Substitutions in a helical minibinder designed against nitrogen regulation protein C

The target was nitrogen regulation protein C from Marinilabiliaceae, possibly represented here by a single domain. Its site was a largely nonpolar surface of helices and loops near the C-terminus.

Target sequence: MELPDKKIQVGIVARQFLYRLGIKTILSVIGIEPEIKEFSGTRQLKSFLMGNSCLDYALLSEDVFDKDAAIGIHELKSCCPTIKLMVIGKAIIPNCPCNKFILHADNQKEVLDKLQEFFFESDDDDKPEEQSAILSEREIDVLKNVALGFSNKQIADNLFISVNTVITHRKNITEKLGIKTIAGLTVYAIMNEIIYPDDVKF

Starting binder, 86 residues: PSWRRFLDFFNNPDGFLAFFDAAVRDFLKRNGDDDDDDDDDARKLMKLYEMAQYALIYLRRGGSKKKKKAEKLLEYIAEKAEELLA

The two are predicted to dock like this:
Amino acid sequence: MELPDKKIQVGIVARQFLYRLGIKTILSVIGIEPEIKEFSGTRQLKSFLMGNSCLDYALLSEDVFDKDAAIGIHELKSCCPTIKLMVIGKAIIPNCPCNKFILHADNQKEVLDKLQEFFFESDDDDKPEEQSAILSEREIDVLKNVALGFSNKQIADNLFISVNTVITHRKNITEKLGIKTIAGLTVYAIMNEIIYPDDVKF
Amino acid sequence: PSWRRFLDFFNNPDGFLAFFDAAVRDFLKRNGDDDDDDDDDARKLMKLYEMAQYALIYLRRGGSKKKKKAEKLLEYIAEKAEELLA
């Protein structure tokens, strides 16, 4: 018997049964096998979140919000700060803290692309903001030098810090990223546009 | 040419890694010793192999944008490996 993997907990929030069935069907097509919980409105979802564990994701039709979807989304994030929220509606809601939108006007490819990004954590652009949120500015400088192939002494010289400080930064980078090899750090740096492949001295 | 497998690896990523592993072992056999500039090519090839293993993680798990970046990176890795093996 296989050891069961922890299933992704997904909430589907929409008033109409057929709409929720459509969303479930689309989720099965994109190759995830989530544990799905259905809600007819945000009140039922909030009650669930306040009384139970958080959900990992929720997909919400815009019509489940009474008047102000941005306020509703803020409230859901307060109940479950780690939840990722997608809203399906007519237009993007300004200043909404949700993670993704699917618009009624989106074609099939756009919908599938957005769902893939939402569940598999691919951002729609490659901004350096993720590096800033995880690594400090100095840690990014050290990571860049490691990925370019410089030794600890060379990094210390390049950044005008002690070798001991370089070693401390590398330890912190490894801890924060969970990547222990130079090759892994190099790929991470390339994938996050900290360096480009042509910059690497092999 | 061995790099035609690169275009097919999306259905068989283990085949791509097996090709890389064989090329690295063959290159190291031919160079026997670990002194001088020829060893630099072996170290570069081994680093490219390890990078390919990590890039395939992004290809298998990433969203569409990360998958496209990983594909470009794997193409680059394959080109660099071919230069070293030529």
């Amino acid at each position: 018997m296989e050891l069961p993997d922890k299933k992704i907990q997904v909430g589907i929030v929409a008033r109409q049964f057929l709409y929720r069935l459509g969303i479930k069907t689309i989720l099965s097509v994109i190759g995830i096998e989530p544990e799905i919980k259905e809600f007819s409105g945000t009140r039922q979802l909030k009650s669930f979140l306040m009384g139970n564990s958080c959900l990992d994701y929720a997909l919400l039709s815009e019509d489940v919000f009474d008047k102000d979807a941005a306020i509703g989304i803020h409230e859901l994030k307060s109940c479950c700060p780690t939840i990722k929220l997608m809203v399906i509606g007519k237009a993007i809601i300004p200043n909404c803290p949700c993670n993704k939108f699917i618009l009624h006007a989106d074609n099939q490819k756009e919908v599938l692309d957005k769902l893939q990004e939402f569940f598999f954590e691919s951002d729609d652009d490659d901004k350096p903001e993720e590096q800033s949120a995880i690594l400090s500015e100095r840690e990014i400088d050290v990571l860049k030098n490691v990925a370019l192939g410089f030794s600890n002494k060379q990094i210390a010289d390049n950044l005008f810090i002690s070798v001991n400080t370089v070693i401390t930064h590398r330890k912190n980078i490894t801890e924060k990223l969970g990547i222990k090899t130079i090759a892994g750090l190099t790929v991470y740096a390339i994938m996050n546009e900290i360096i480009y492949p042509d910059d690497v001295k092999f | 040419p061995s790099w035609r497998r690169f275009l097919d690896f999306f259905n068989n990523p283990d085949g791509f890694l097996a090709f890389f592993d064989a090329a690295v072992r063959d290159f190291l056999k031919r160079n026997g010793d670990d002194d001088d500039d020829d060893d630099d090519d072996a170290r570069k090839l081994m680093k490219l192999y390890e990078m390919a293993q990590y890039a395939l993680i992004y290809l298998r798990r990433g969203g569409s944008k990360k998958k496209k970046k990983a594909e470009k990176l794997l193409e680059y890795i394959a080109e660099k490996a071919e230069e070293l093996l030529a």

All structures and outcomes below came from a prediction model, and real binding may differ. Substitutions always refer to the binder, and residues numbered above 86 belong to the target.

Initially, binder helix 3 laid Lys44, Lys47 and Leu48 against target Phe202, and Met51, Tyr54 and Tyr58 along the stretch from Ala183 to Met191. Helix 4 contributed Lys65, Lys66, Lys69, Leu73 and Tyr76. Each candidate was built from, and compared with, the best design so far, called the incumbent.

Lys44→Val with Tyr58→Val, both in helix 3, underperformed in silico. Lys44 had rested on target Phe202, and Tyr58 on Val187 and Met191. The candidate could not be placed reliably. Short, branched valines may have lacked the necessary reach, although the loss could not be assigned to either.

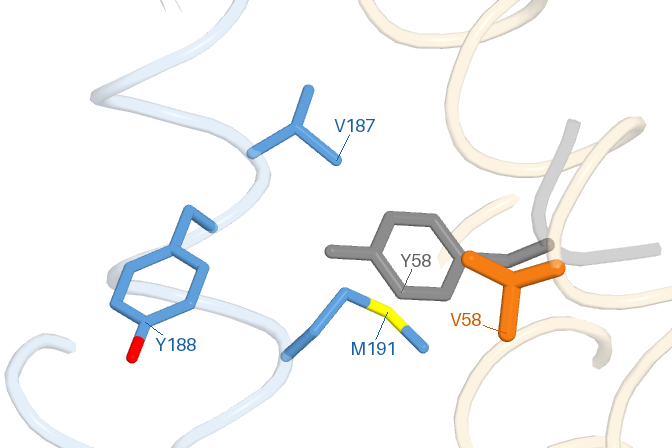
Tyr58→Val near target Val187, Tyr188 and Met191, overlaid on the earlier pose, with the old side chain gray, the new one orange and target residues blue. In every panel, a dashed line is a polar contact in that particular model; only those that persist from model to model count as bonds in the text.

Tyr76→Trp, in helix 4, raised computed binding and was carried forward. The tyrosine had packed against target Pro197 and Phe202 and hydrogen-bonded to the Pro197 backbone. Tryptophan kept the packing, extended it to Asp198 and hydrogen-bonded to that residue instead. As the pose shifted, binder Leu73 reached Pro197 and Met51 left Phe202. The indole probably suited this spot by offering a broader face while retaining a donor.

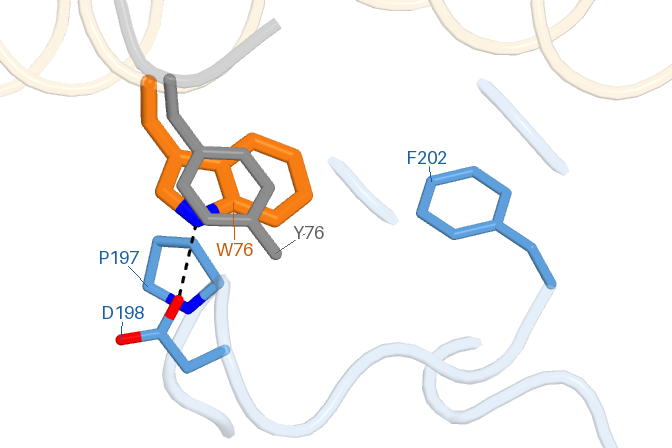
Tyr76→Trp with target Pro197, Asp198 and Phe202.

Leu48→Phe in helix 3 with Leu73→Ile in helix 4 came out behind in the prediction. Position 48 touched target Phe202 both before and after. In a shifted pose, Ile73 kept Ile190 but exchanged Val187 and Pro197 for Met191. Leucine's shape may have fitted better there, though neither substitution was tested alone.

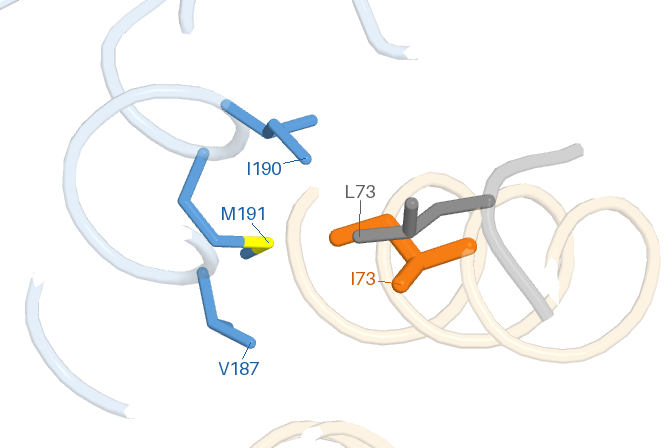
Leu73→Ile with target Val187, Ile190 and Met191.

Tyr58→Thr alone was expected to hurt greatly. The tyrosine ring in helix 3 had covered target Val187 and Met191, and without it the model found no convincing arrangement of the complex. A small, polar side chain presumably left too much of this hydrophobic patch uncovered.

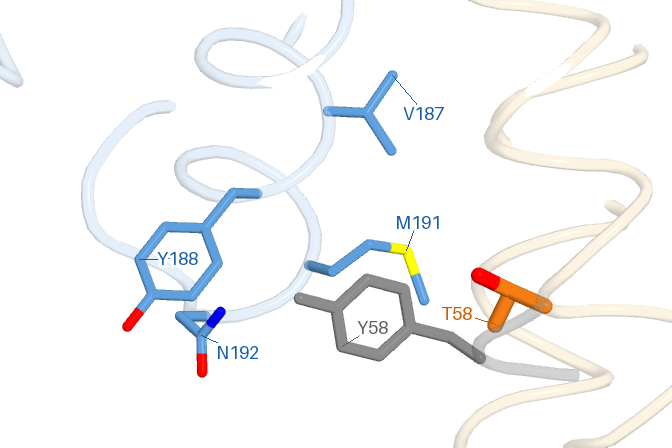
Tyr58→Thr with target Val187, Tyr188, Met191 and Asn192.

Asn11→Asp in helix 1 with Arg61→Tyr in helix 3 left computed binding essentially unchanged, and the incumbent stayed. Asn11 had only grazed target Lys90, and neither new residue held a lasting contact, nor had Arg61. The pose moved, but the neutral result was consistent with peripheral positions.

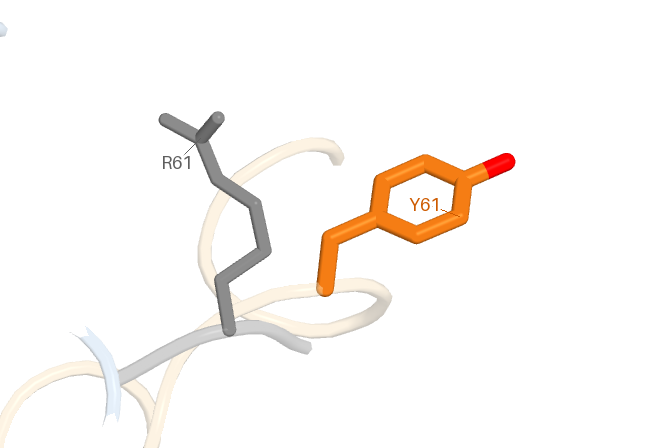
Arg61→Tyr, with no target residue close enough to draw.

For Arg43→Leu, Met51→Leu, Tyr58→Phe and Arg60→Ile, all in helix 3, the predicted effect was negative. Leu51 retained target Ala183, Thr186 and Val187, and Phe58 retained Val187 and Met191. Position 43 lost a faint contact with Phe202, while position 60 gained one with target Thr82. These small differences did not explain the decline, but the binder adopted a different pose, perhaps because two charged residues had become hydrophobic.

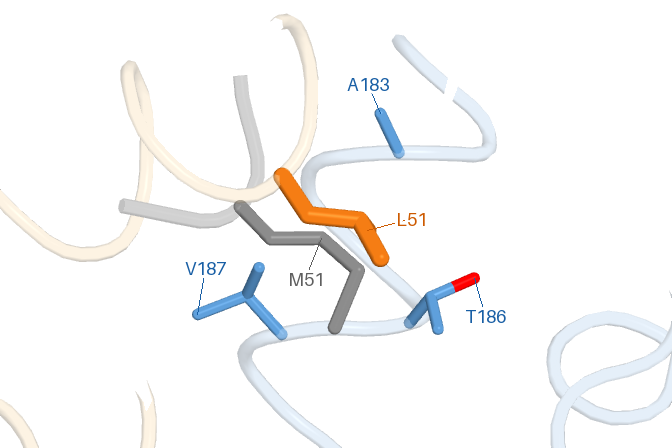
Met51→Leu with target Ala183, Thr186 and Val187.

Leu48→Arg and Leu59→Lys in helix 3, Gly62→Ala in the following loop and Ala70→Asn in helix 4 together sent computed binding sharply down. No dependable pose emerged. Leu48 had packed against target Phe202 and Ala70 had brushed Met191, so both sites put more polar groups beside nonpolar surface. Positions 59 and 62 had held no stable target contact, but their replacement could have disturbed the binder's fold.

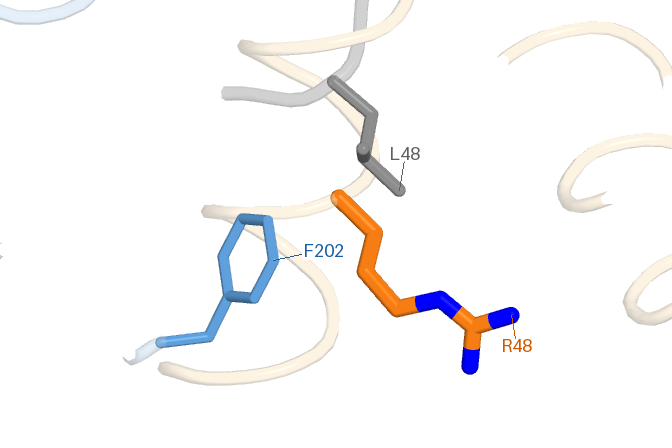
Leu48→Arg near target Phe202, overlaid on the earlier pose.

Lys65→Tyr with Ala70→Trp, both in helix 4, fell far behind in the prediction. The original residues had only skimmed target Asp126 and Met191, respectively, and the candidate's placement was uncertain. Lightly contacting positions do not necessarily have room for large rings, and crowding was one possible cause.

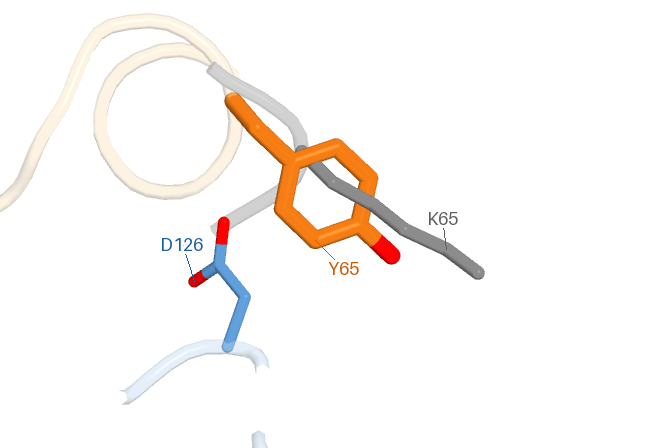
Lys65→Tyr near target Asp126, overlaid on the earlier pose.

Arg61→Lys in helix 3 with Lys69→Leu in helix 4 performed on a par with the incumbent in silico and was not adopted. Position 61 remained out of steady contact. Leu69 still packed on target Met191 and Glu193 but lacked the lysine's hydrogen bond to the Met191 backbone and its salt bridge to Glu193. In the shifted pose, binder Lys65 took over the salt bridge, and Ala70 and Leu73 settled against Met191, which may have compensated.

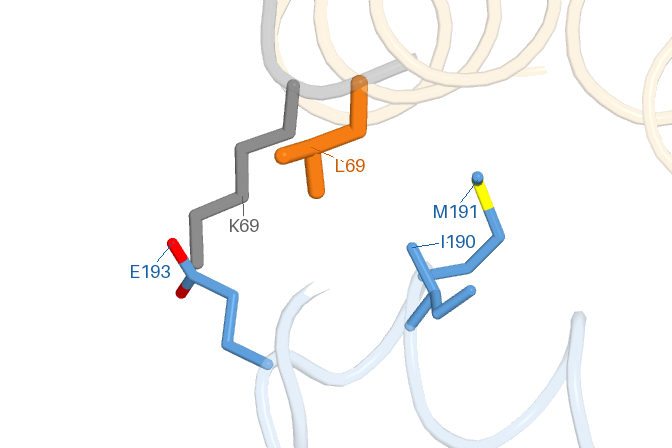
Lys69→Leu with target Ile190, Met191 and Glu193.

Gly15→Glu in helix 2, with Lys47→Phe, Tyr54→Trp and Arg61→His in helix 3, outperformed the incumbent in silico and replaced it. The pose shifted, and Phe47 added target Ile182 and Ala183 to the lysine's contact with Phe202. Trp54 preserved the tyrosine's hydrogen bond to Thr181 and its packing on Ala183, Gly184 and Val187, and also reached Ile179. His61 newly touched Glu117, while position 15 stayed clear of the target. Wider aromatic coverage of nonpolar surface was a plausible explanation, but no single substitution could be credited.

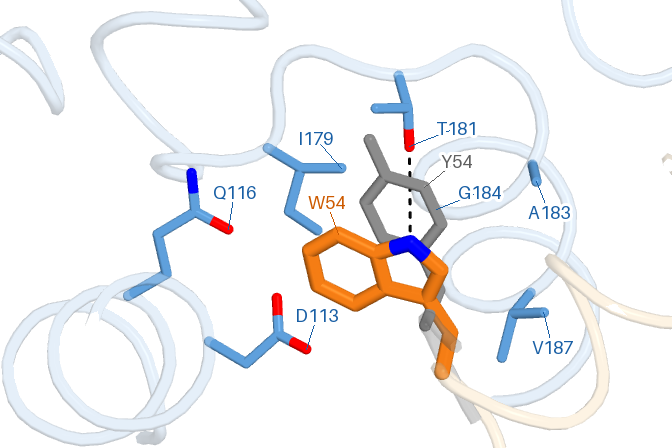
Tyr54→Trp with target residues including Ile179, Thr181, Ala183, Gly184 and Val187.

Val24→Ile in helix 2 with Leu56→Ile in helix 3 had a positive predicted effect, and both were kept. Neither position engaged the target steadily before or after, so contacts did not account for the gain. Altered packing within the binder may have produced the accompanying shift in pose.

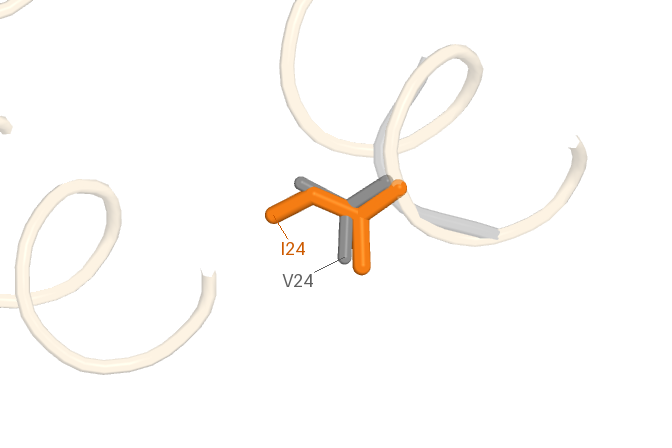
Val24→Ile, with no target residue near enough to show.

Tyr58→Leu, in helix 3, underperformed by a wide margin in silico. Leucine kept target Met191 but lost Val187, and binder Lys66 also came away from Met191. A new hydrogen bond from binder Glu50 to Thr181 did not make up the difference. Hydrophobicity alone thus seemed insufficient at position 58, where only aromatic rings had been seen to span Val187 and Met191.

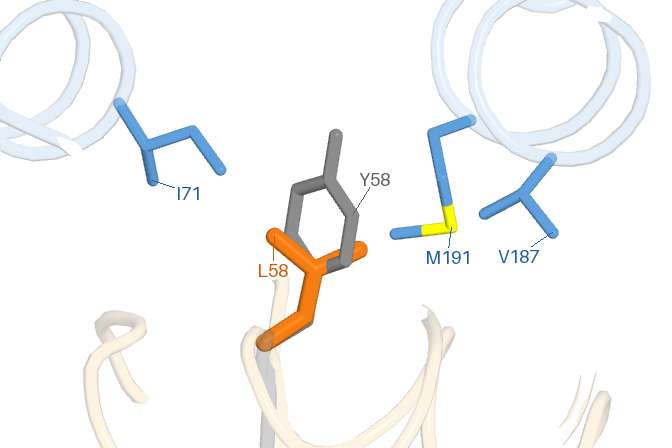
Tyr58→Leu with target Ile71, Val187 and Met191.

Tyr58→Val in helix 3, with Lys66→Met, Ala70→Leu and Trp76→Lys in helix 4, lowered computed binding severely. The complex could not be modelled with confidence. The candidate gave up both the ring over target Val187 and Met191 and the indole that had met Pro197, Asp198 and Phe202, while altering two more neighbours of Met191. Losing the aromatics probably mattered, though the contributions were inseparable.

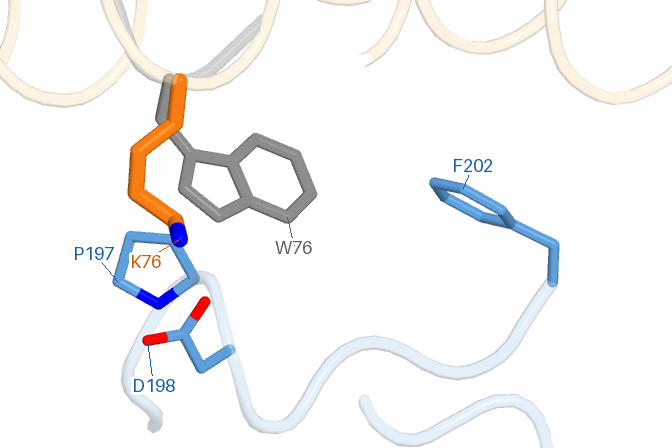
Trp76→Lys near target Pro197, Asp198 and Phe202, overlaid on the earlier pose.

Ala70→Leu by itself was expected to hurt. This helix 4 position went from grazing target Met191 to packing against it, but binder Leu73 lost Pro197. The added bulk may have propped the helix away from the target, in keeping with the poorer predictions for every candidate that enlarged Ala70.

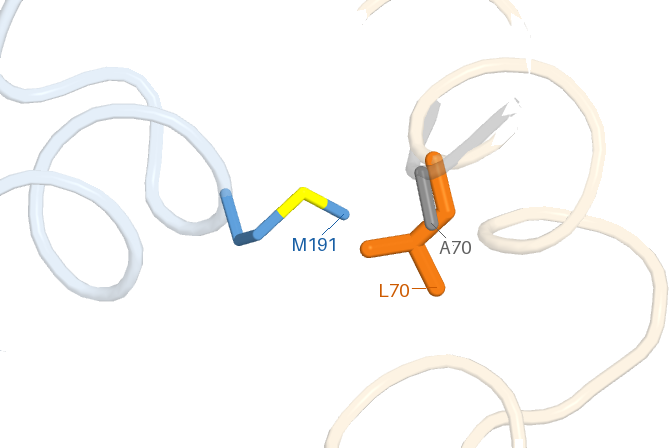
Ala70→Leu with target Met191.

Ala55→Arg, in helix 3, had a strongly negative predicted effect. Like alanine, arginine made only marginal contact with target Val187. Binder Leu73 gained Met191, but Lys66 lost it and Lys69 lost its hydrogen bond to that residue's backbone. A long, charged side chain apparently fitted poorly here and disturbed the neighbouring helix.

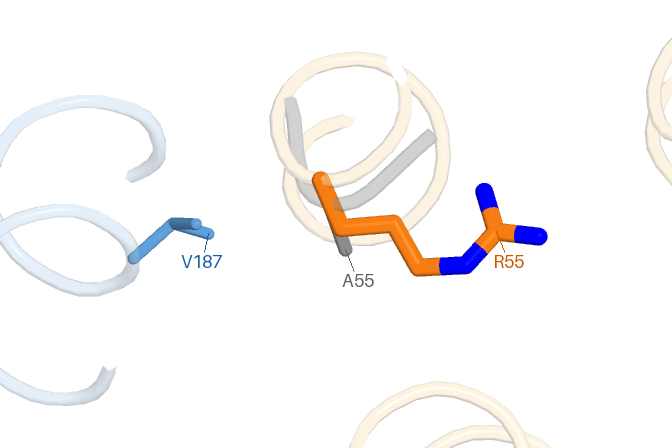
Ala55→Arg with target Val187.

Phe47→Tyr, Glu50→Ser, Ala55→Leu and Tyr58→Val, all in helix 3, came out far behind in the prediction. Tyr47 kept the phenylalanine's contacts and added a hydrogen bond to target Thr186, while Leu55 packed on Val187 and Met191. However, Ser50 loosened the contact with Ala183, Val58 lost Val187 and scarcely reached Met191, and binder Leu73 left Val187 as the pose shifted. The result matched earlier losses of the ring at position 58, without revealing whether Tyr47 alone would help.

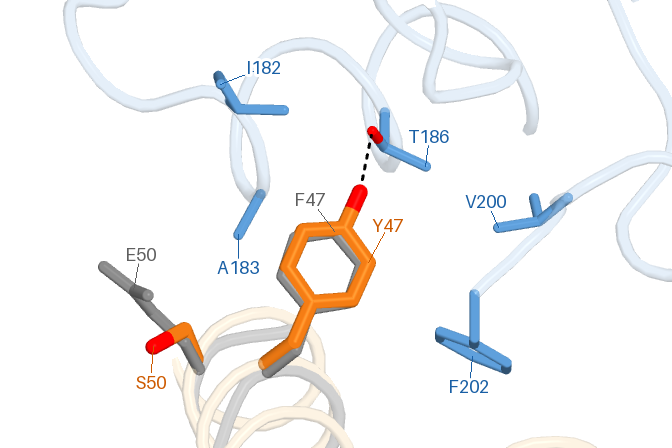
Phe47→Tyr and Glu50→Ser with target Ile182, Ala183, Thr186, Val200 and Phe202.

The best design overall therefore carried Gly15→Glu, Val24→Ile, Lys47→Phe, Tyr54→Trp, Leu56→Ile, Arg61→His and Tyr76→Trp. It far outperformed the starting binder in silico, and its interface was predicted with confidence.

Final binder: PSWRRFLDFFNNPDEFLAFFDAAIRDFLKRNGDDDDDDDDDARKLMFLYEMAQWAIIYLRHGGSKKKKKAEKLLEWIAEKAEELLA

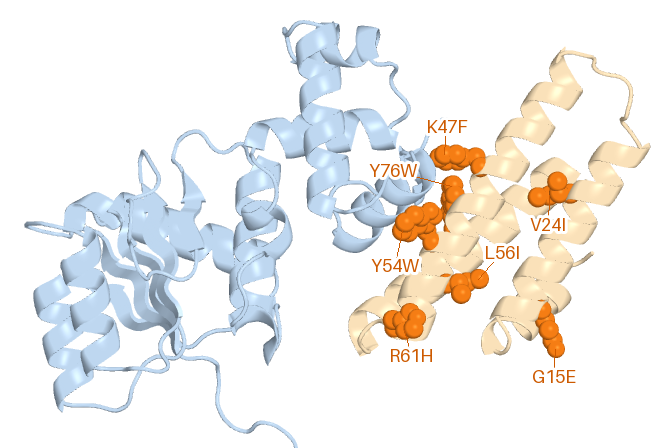
The whole final complex, with the target pale blue, the binder pale orange and side chains that differ from the start shown as orange spheres.

Against this target, the predictions favored broad aromatic side chains on binder helices 3 and 4. The best-supported choices were Tyr58 across target Val187 and Met191, and Trp76 against Pro197 and Phe202 with a hydrogen bond to Asp198. Phe47 over Ile182, Ala183 and Phe202, and Trp54 beside Ile179, Thr181 and Val187, were favored as part of a group. Nonpolar packing from binder Leu48, Met51 and Leu73 filled out the interface, flanked by Lys44, Glu50, Lys66 and Lys69, although the Lys69 salt bridge to Glu193 appeared replaceable by a neighbour's. The predictions argued against small or aliphatic residues at position 58, enlarging Ala55 or Ala70, and gaining a local contact at the expense of the packing around it.